Tuning a minibinder against a short-chain dehydrogenase

A methionine on a helix of the target offers its flexible, oily side chain to a leucine and a phenylalanine of the binder. The target is a short-chain dehydrogenase from the Terrabacteria group, possibly one domain of it, and the binder has 71 residues. Every structure and binding effect here is computed, not measured.

Target sequence: MKIAIITGGSRGLGKNMAMAIAAKGQDVILTYHNKKAEADEVVALIEQHGQKAVALQLDTSDIKSFAAFGEAVKETLKHTWNRNDFDFLINNAGFGIHAPLTETTEEQFDQLVTLRTP

Starting binder: MRRVTIPFKNVTKEKVEKLKELLKDYYEFVEKRGGDIYIIVYFSEEDEDILKAFEELLDLGVDPSFIITIQ

Structure prediction before any mutation:
């Protein structure tokens, strides 16, 4: 089962991409900034189509919160999927972590955490 | 204008050429960084164009290690 992470997935283009991923038989972690109810509605729509989805809070303007987000993703992957990795990231909300994320899938989650400002 | 960066890693030459053909109406450049190749696509601000291109990438079975950036 492939798992995609989509930043800014609660409305607009991000929501539509999350729905397209689910329609292809993949599972989704999506983020929202401050409107959890919008994110929960997208999760419900994806689950109605037979896929798993989880909504996580992320403020892309707050670089200090990126480590906490990385930990939330790790916990979500383990709890919901019994996995330590994800398959691809759609950086729709435009947060500033741009490390060489073309490495292995196992390293992408850790690279999100380790890309915090030195 | 919206910019989408699509990295290539561990893909065949055939898949790269297929991607270039599918994206020809949106495709602007290919950029090499280290051992990786990136297609940089520029869209209008219309979400529909980006969504259509994204759906085509899903149909091609994009490499699981890819990170797609939309700016």
């Amino acid at each position: 089962m492939k798992i995609a992470i989509i930043t800014g997935g609660s409305r607009g283009l991000g929501k539509n991409m999350a729905m397209a991923i689910a329609a292809k038989g993949q599972d989704v972690i999506l983020t929202y900034h401050n409107k959890k109810a919008e994110a929960d509605e997208v999760v419900a729509l994806i689950e109605q189509h037979g896929q798993k989805a989880v909504a996580l809070q992320l403020d892309t303007s707050d670089i200090k919160s990126f480590a906490a987000f990385g930990e939330a993703v790790k916990e979500t992957l383990k709890h919901t999927w019994n996995r330590n990795d994800f398959d691809f990231l759609i950086n729709n909300a435009g947060f500033g972590i741009h490390a060489p994320l073309t490495e292995t899938t196992e390293e992408q989650f850790d690279q999100l955490v380790t890309l915090r400002t030195p | 204008m919206r910019r989408v960066t699509i990295p290539f890693k561990n893909v065949t030459k055939e898949k790269v050429e297929k991607l270039k053909e599918l994206l020809k109406d949106y495709y602007e450049f290919v950029e090499k960084r280290g051992g990786d190749i990136y297609i940089i696509v520029y869209f209008s601000e219309e979400d529909e164009d980006i969504l259509k291109a994204f759906e085509e990438l899903l149909d091609l079975g994009v490499d699981p290690s890819f990170i797609i950036t939309i700016q």

That methionine is target M17. The binder's second helix lays D47, I50, L51, F54 and L58 along target L13, N16, M17, A20 and I21, and binder D59 forms a salt bridge with target K24. In the binder's fourth strand, I68 makes a backbone hydrogen bond with target N91. Each candidate is made from the best design so far and compared with it.

How should S65->R rank against the starting design in predicted binding? Level with it, so the swap is not kept. Binder S65, in the fourth strand, has no steady target contact. The arginine reaches the end of the target chain, hydrogen bonding with R116 and the backbone of P118 and resting against that proline. A chain end may be too mobile to offer much.

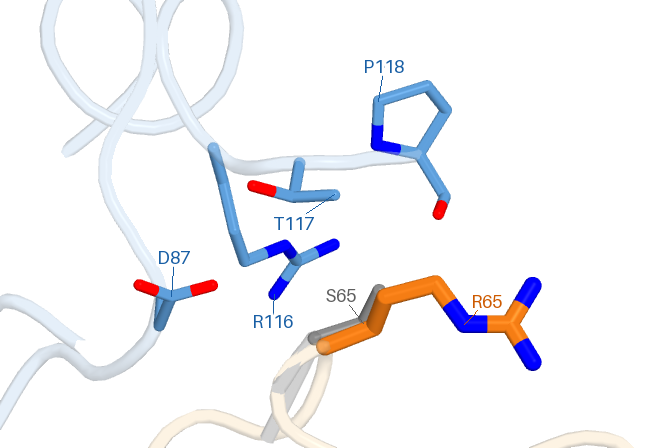
S65->R near target R116 and P118, with the old binder laid onto the new pose, the old side chain gray, the new one orange and target residues blue. In every panel, a dashed line is a polar contact in that particular model; the text goes by what most predictions agree on, which may be fewer bonds.

Could D36->L + S65->R weaken the modelled interaction? Yes, it likely does. Neither binder D36, in a loop, nor S65 has a steady contact beforehand, and the candidate cannot be placed reliably on the target. Since the arginine alone is neutral, suspicion falls on the leucine or the combination, but no contacts explain the loss.

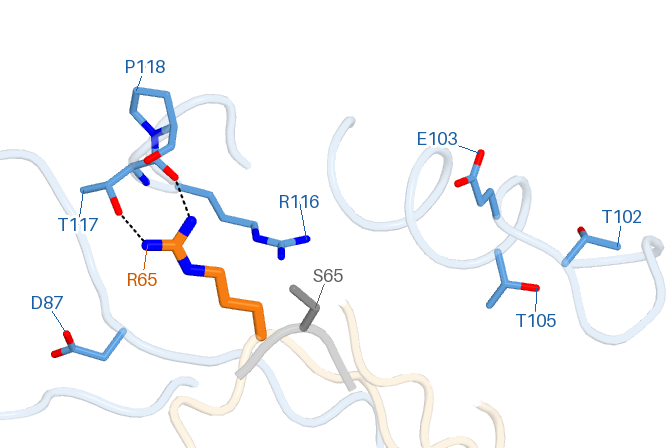
S65->R with target D87, R116, T117 and P118.

How does V62->A + I70->G compare with the best design so far in predicted affinity? It falls short. Binder V62, in a loop, and I70, in the fourth strand, start without steady contacts, and the new binding mode is uncertain. Glycine tends to destabilize strands, a possible cause, though either swap could be responsible.

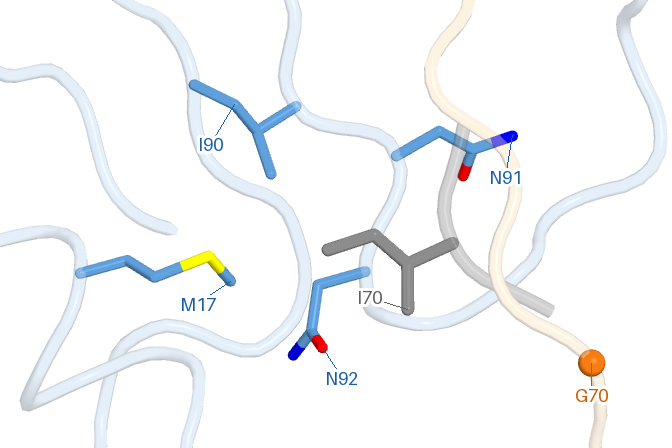
I70->G near target M17, I90, N91 and N92, with the variant laid onto the earlier design's pose.

Is the binder predicted to bind better with P7->I? Yes, and this becomes the best design so far. The proline, in the binder's first strand, has no steady contact, whereas isoleucine leans on target T105. The binder also shifts, bringing its T69 against target I97 and its I70 against target L13. Isoleucine suits a strand and restores the backbone NH that proline lacks, so the gain may reflect shape as well as contact.

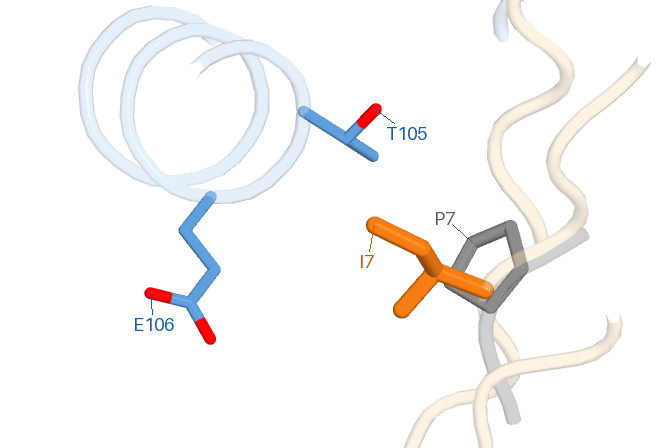
P7->I beside target T105 and E106, with the old binder laid onto the new pose.

How does K9->I + E55->D stack up on computed binding? Roughly level, so it is set aside. In the first strand, binder position 9 trades contact with target F109 for target V113. In the second helix, position 55 leaves target A20 and forms a salt bridge with target K24. Binder T69 loses target I97, and the gains and losses seem to cancel.

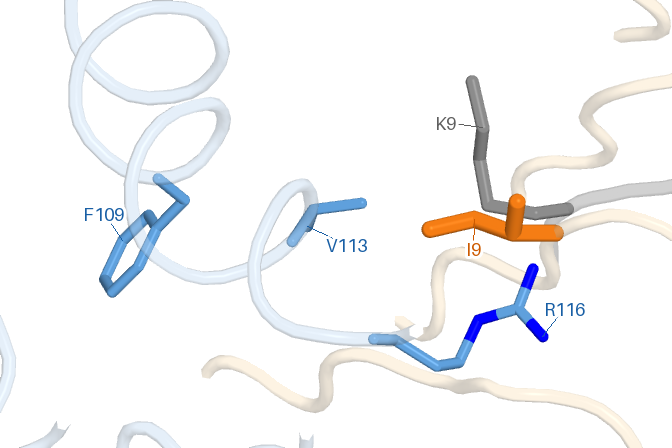
K9->I with target F109, V113 and R116.

What does I7->V do to predicted affinity? It leaves it about unchanged, and isoleucine stays. The shorter valine gives up the contact with target T105, while binder D63 gains a salt bridge with target K2. Both residues favor strands, which suggests that removing proline matters more than touching T105.

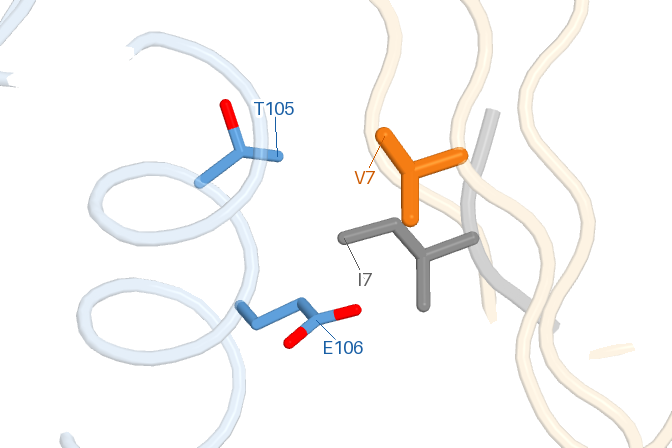
I7->V beside target T105 and E106.

With I7 in place, where should S65->R rank in predicted binding? Above the best design so far, and it is carried forward. Binder S65 here hydrogen bonds to the backbone of target D87. Arginine forms salt bridges with target D85 and D87, bonds to the backbone of F86 and lies against F109 and V113, despite the like charge of R83 nearby. Binder F66 also gains backbone pairing with target D87. The same swap is neutral in the starting design, so the shift that accompanies I7 probably puts this acidic loop within reach.

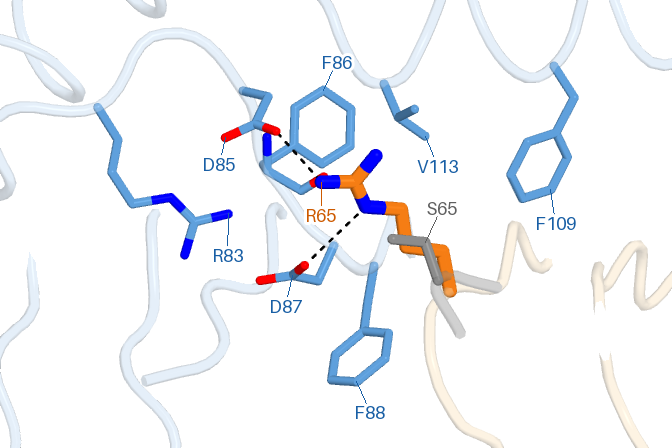
S65->R among target R83, D85, F86, D87, F109 and V113.

Could F29->Y + P64->S weaken the predicted interaction? Unlikely; it should strengthen it, and both swaps join the best design so far. In the binder's second strand, F29 has no steady contact, but tyrosine settles against target T102, where its hydroxyl may suit a partly polar loop. Binder P64 grazes target K2 and F88, and serine grazes only F88, though it may relax the binder's loop. The credit cannot be divided.

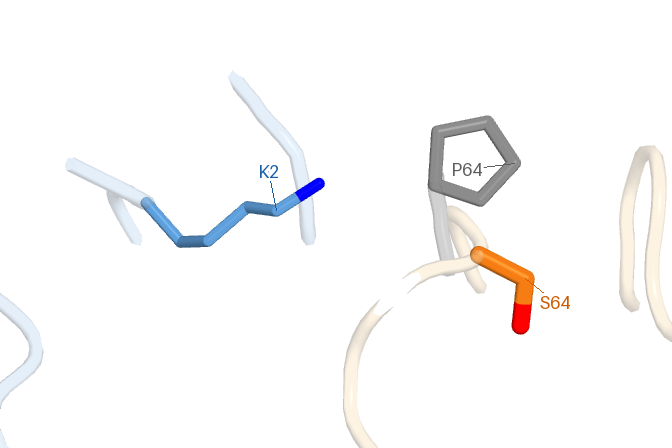
P64->S near target K2.

How does I7->V + I37->V compare in modelled affinity? It falls short of the best design so far. Binder I7 now lies against target T104 and F109, and I37, in the third strand, against target E106 and F109. V7 only brushes target T105, V37 has no steady contact, and binder K9 loses its salt bridge to target E106. Shortening both side chains probably leaves F109 poorly covered.

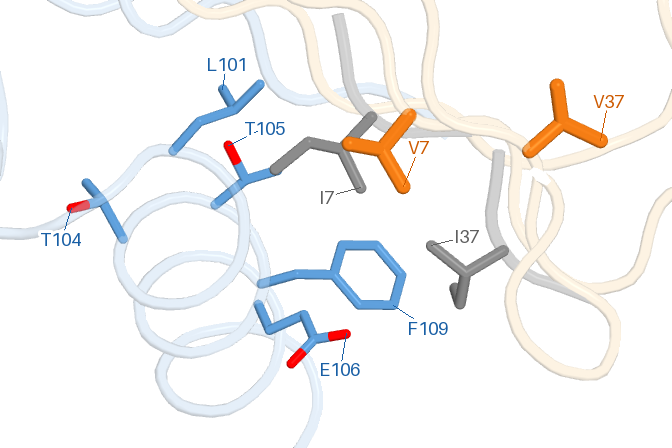
I7->V + I37->V near target T104, T105, E106 and F109.

Is binding expected to improve with D36->L + V62->Q? No, it stays about the same, and neither swap is kept. Binder D36 has no steady contact, and the leucine covers target E106 and F109 just as binder I37 lets go of them, which looks like a simple handover. Binder V62 skims target K2, Q26 and F88, while glutamine makes a backbone hydrogen bond to K2.

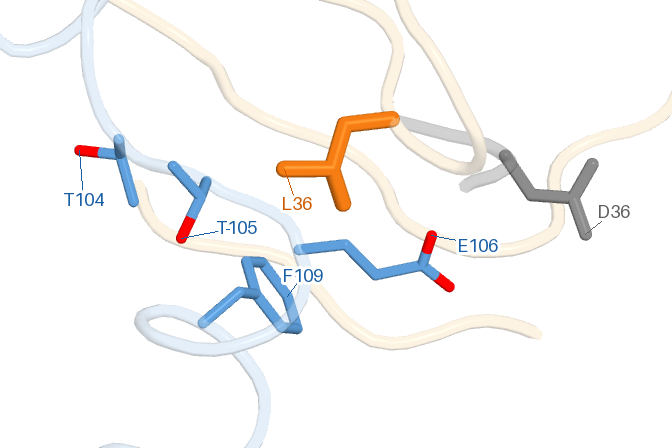
D36->L with target T104, T105, E106 and F109.

How does V41->H + I70->Q stack up on predicted binding? Far behind the best design so far. Binder V41, in the third strand, lightly touches target T102, and histidine has no steady contact. Glutamine 70 keeps the backbone pairing with target N91 and adds a hydrogen bond to N92, but loses the isoleucine's contact with target M17. A polar amide is probably a poor neighbor for methionine, although the histidine could also disturb the binder's fold.

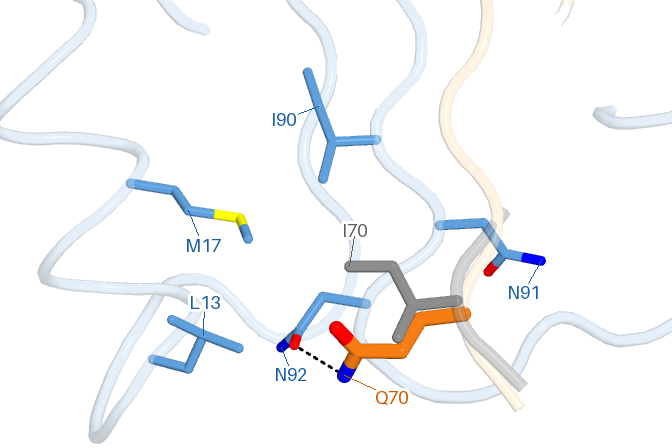
I70->Q among target L13, M17, I90, N91 and N92.

What does D36->L alone do to computed affinity? Very little, so the aspartate stays. Leucine again takes over target E106 and F109 from binder I37, apparently replacing coverage without adding any. The loss seen when this swap accompanies S65->R in the starting design therefore seems to depend on context.

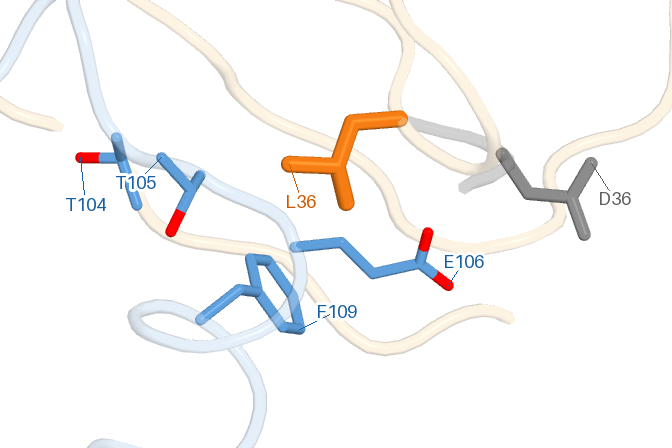
D36->L beside target E106 and F109.

How should G35->S + L51->V rank in predicted binding? Far below the best design so far. Binder G35, in a loop, grazes target E106, and serine has no steady contact. Binder L51 sits firmly against target N16 and M17, which valine only skims. The binder shifts, and its I7 and K9 lose target F109. Valine is shorter and less suited to helices, but glycine may also be needed for the turn, so neither swap can be singled out.

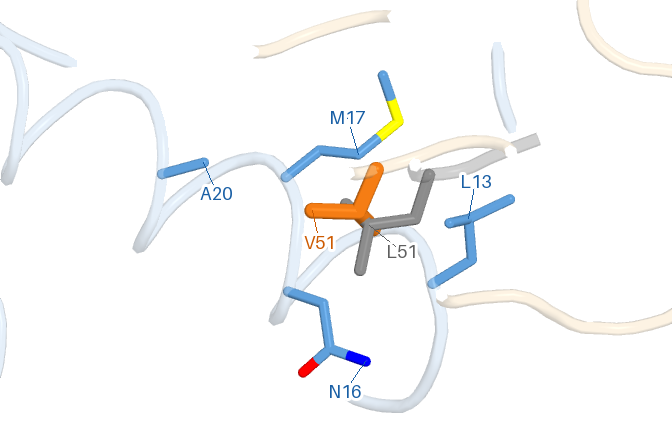
L51->V facing target L13, N16, M17 and A20.

Could I37->V alone weaken the modelled interaction? Yes, it likely does. Valine still meets target E106 but no longer reaches F109. One methyl group seems to matter for covering that aromatic ring, and here no leucine at binder position 36 takes over. This swap could account for much of the loss with I7->V + I37->V.

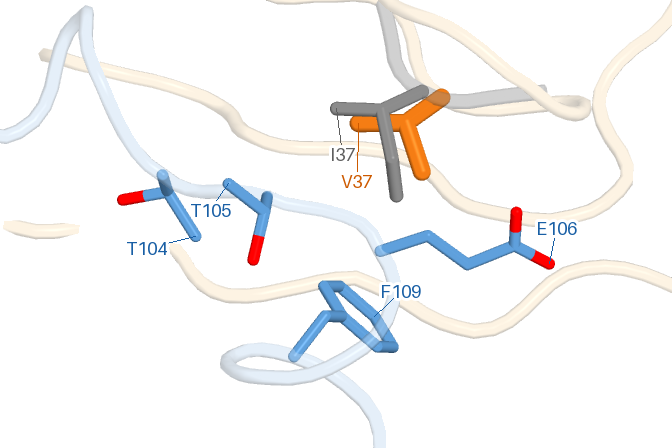
I37->V beside target E106 and F109.

How does I68->T compare in predicted affinity? It falls far short of the best design so far. Threonine preserves the fourth strand's backbone hydrogen bonds to target L89 and N91, yet the binder shifts, its I7 leaving target T104 and its K9 leaving target E106. The local contacts do not explain so large a loss. Perhaps a hydroxyl sits badly among the hydrophobic side chains near target I90.

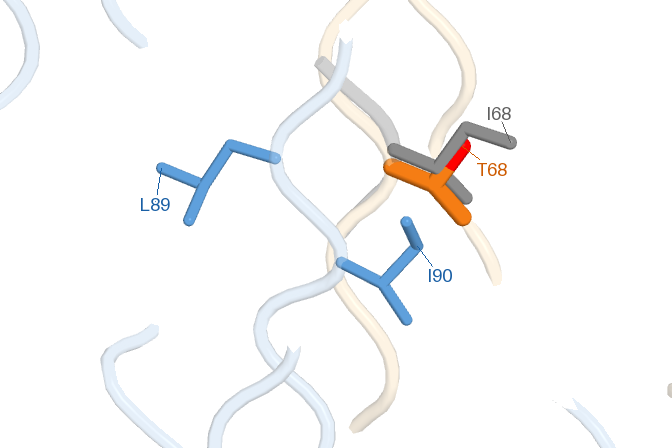
I68->T beside target L89 and I90.

Is the binder predicted to bind better with D59->S? No, about the same, and the swap is dropped. On the binder's second helix, the salt bridge to target K24 becomes a hydrogen bond to the same lysine. A polar partner appears to be enough there.

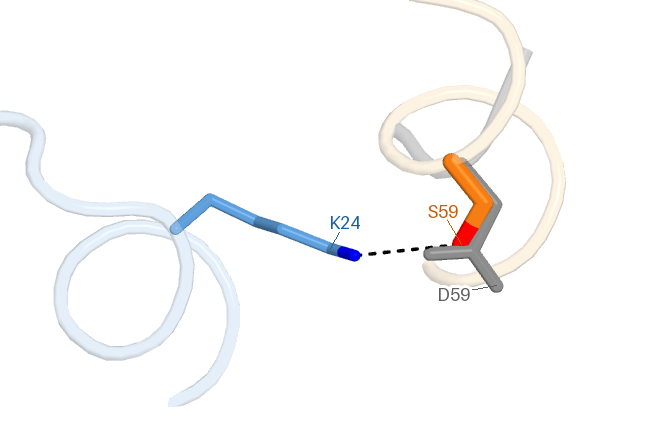
D59->S with target K24.

How does R33->F + G34->K stack up on expected binding? Roughly level, so the best design so far stands. In the second strand, binder R33 rests against target E103, and phenylalanine loses that contact. Lysine 34, replacing a glycine without steady contacts, forms a salt bridge with E103 and bonds to its backbone. Binder K32 also pairs with E103, but binder K9 loses its bridge to target E106, perhaps offsetting the gain.

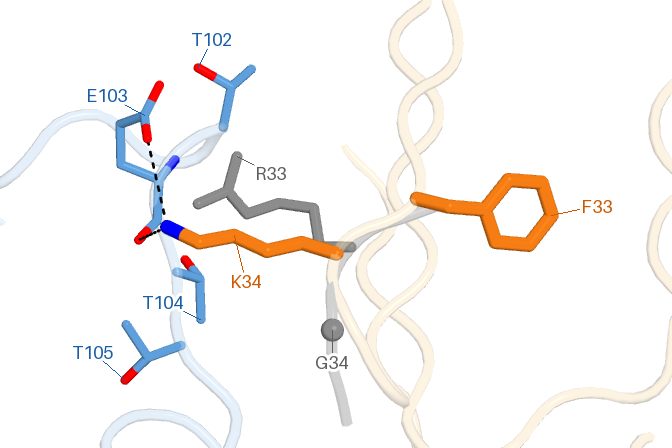
R33->F + G34->K near target T102, E103, T104 and T105.

What does D63->Q + F66->W do to predicted affinity? It leaves it much as it is, and neither is adopted. Binder D63, in a loop, brushes target K2, and glutamine makes a backbone hydrogen bond to it. Tryptophan keeps the phenylalanine's backbone pairing with target D87 and L89 and its contact with F88, and adds I90. Binder R65 loses its salt bridge to target D87, which may cancel that benefit.

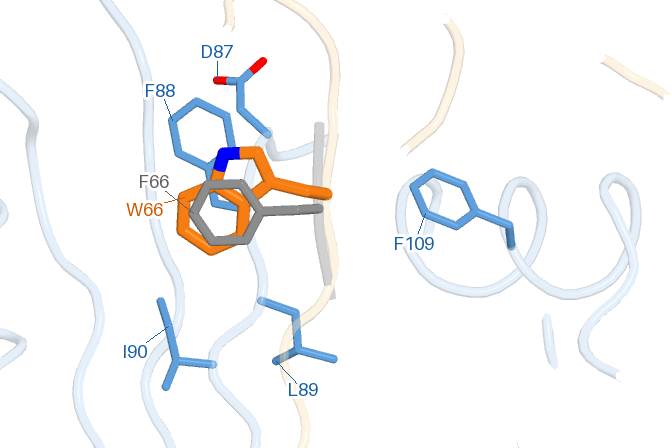
F66->W with target D87, F88, L89 and I90.

How should R33->D + S64->Y rank in computed binding? Level with the best design so far, and it is not kept. Aspartate loses the arginine's contact with target E103. Tyrosine only skims target K2 and F88, much as serine skims F88. Both binder positions seem peripheral, tolerating a charge reversal and a bulky ring.

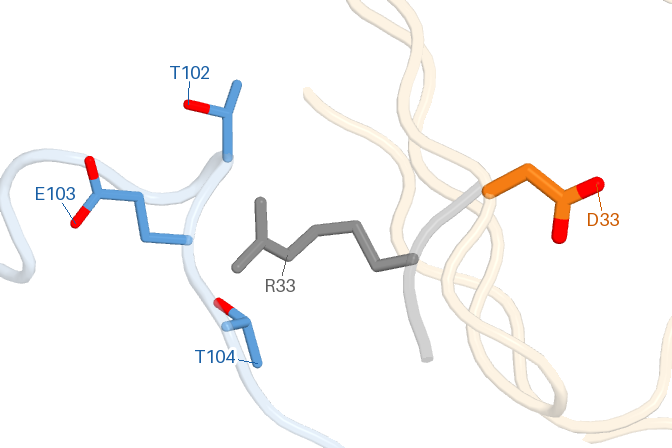
R33->D near target T102, E103 and T104.

The best design overall carries P7->I + F29->Y + P64->S + S65->R. It is predicted to bind far better than the starting design, and its interface is modelled with confidence.

Final binder: MRRVTIIFKNVTKEKVEKLKELLKDYYEYVEKRGGDIYIIVYFSEEDEDILKAFEELLDLGVDSRFIITIQ

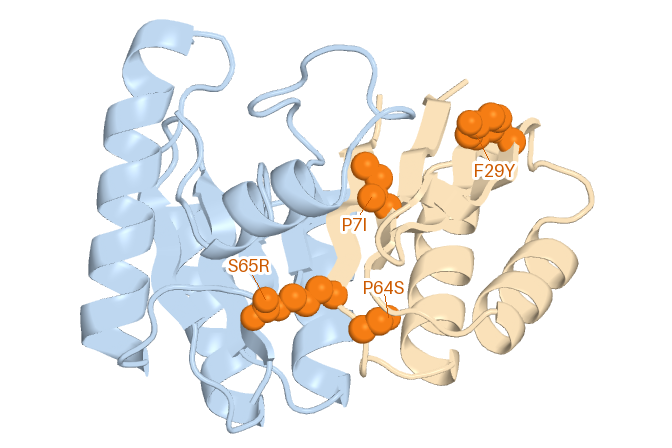
The whole final complex, with the target pale blue, the binder pale orange and side chains that differ from the start as orange spheres.

The predictions favor a binder whose fourth strand pairs with target D87, L89 and N91 through F66, I68 and I70, with an aromatic ring at 66 and a hydrophobic side chain at 68. Alongside it, binder L51, F54, L58 and I70 cover the patch around target M17 and I21. Target F109 calls for a hydrophobic side chain long enough to reach it, such as binder I37. A strand-forming residue at binder position 7 is favored, and with isoleucine there, arginine at 65 suits target D85 and D87. Binder Y29, against target T102, and S64 are favored as a pair.

The models argue against proline at binder position 7, valine at 37 and threonine at 68. Shrinking L51 or making I70 glycine or polar also looks risky, though the evidence comes only from paired swaps. Binder positions 33, 59 and 63 appear tolerant, and extra polar contacts at the rim bring little predicted gain.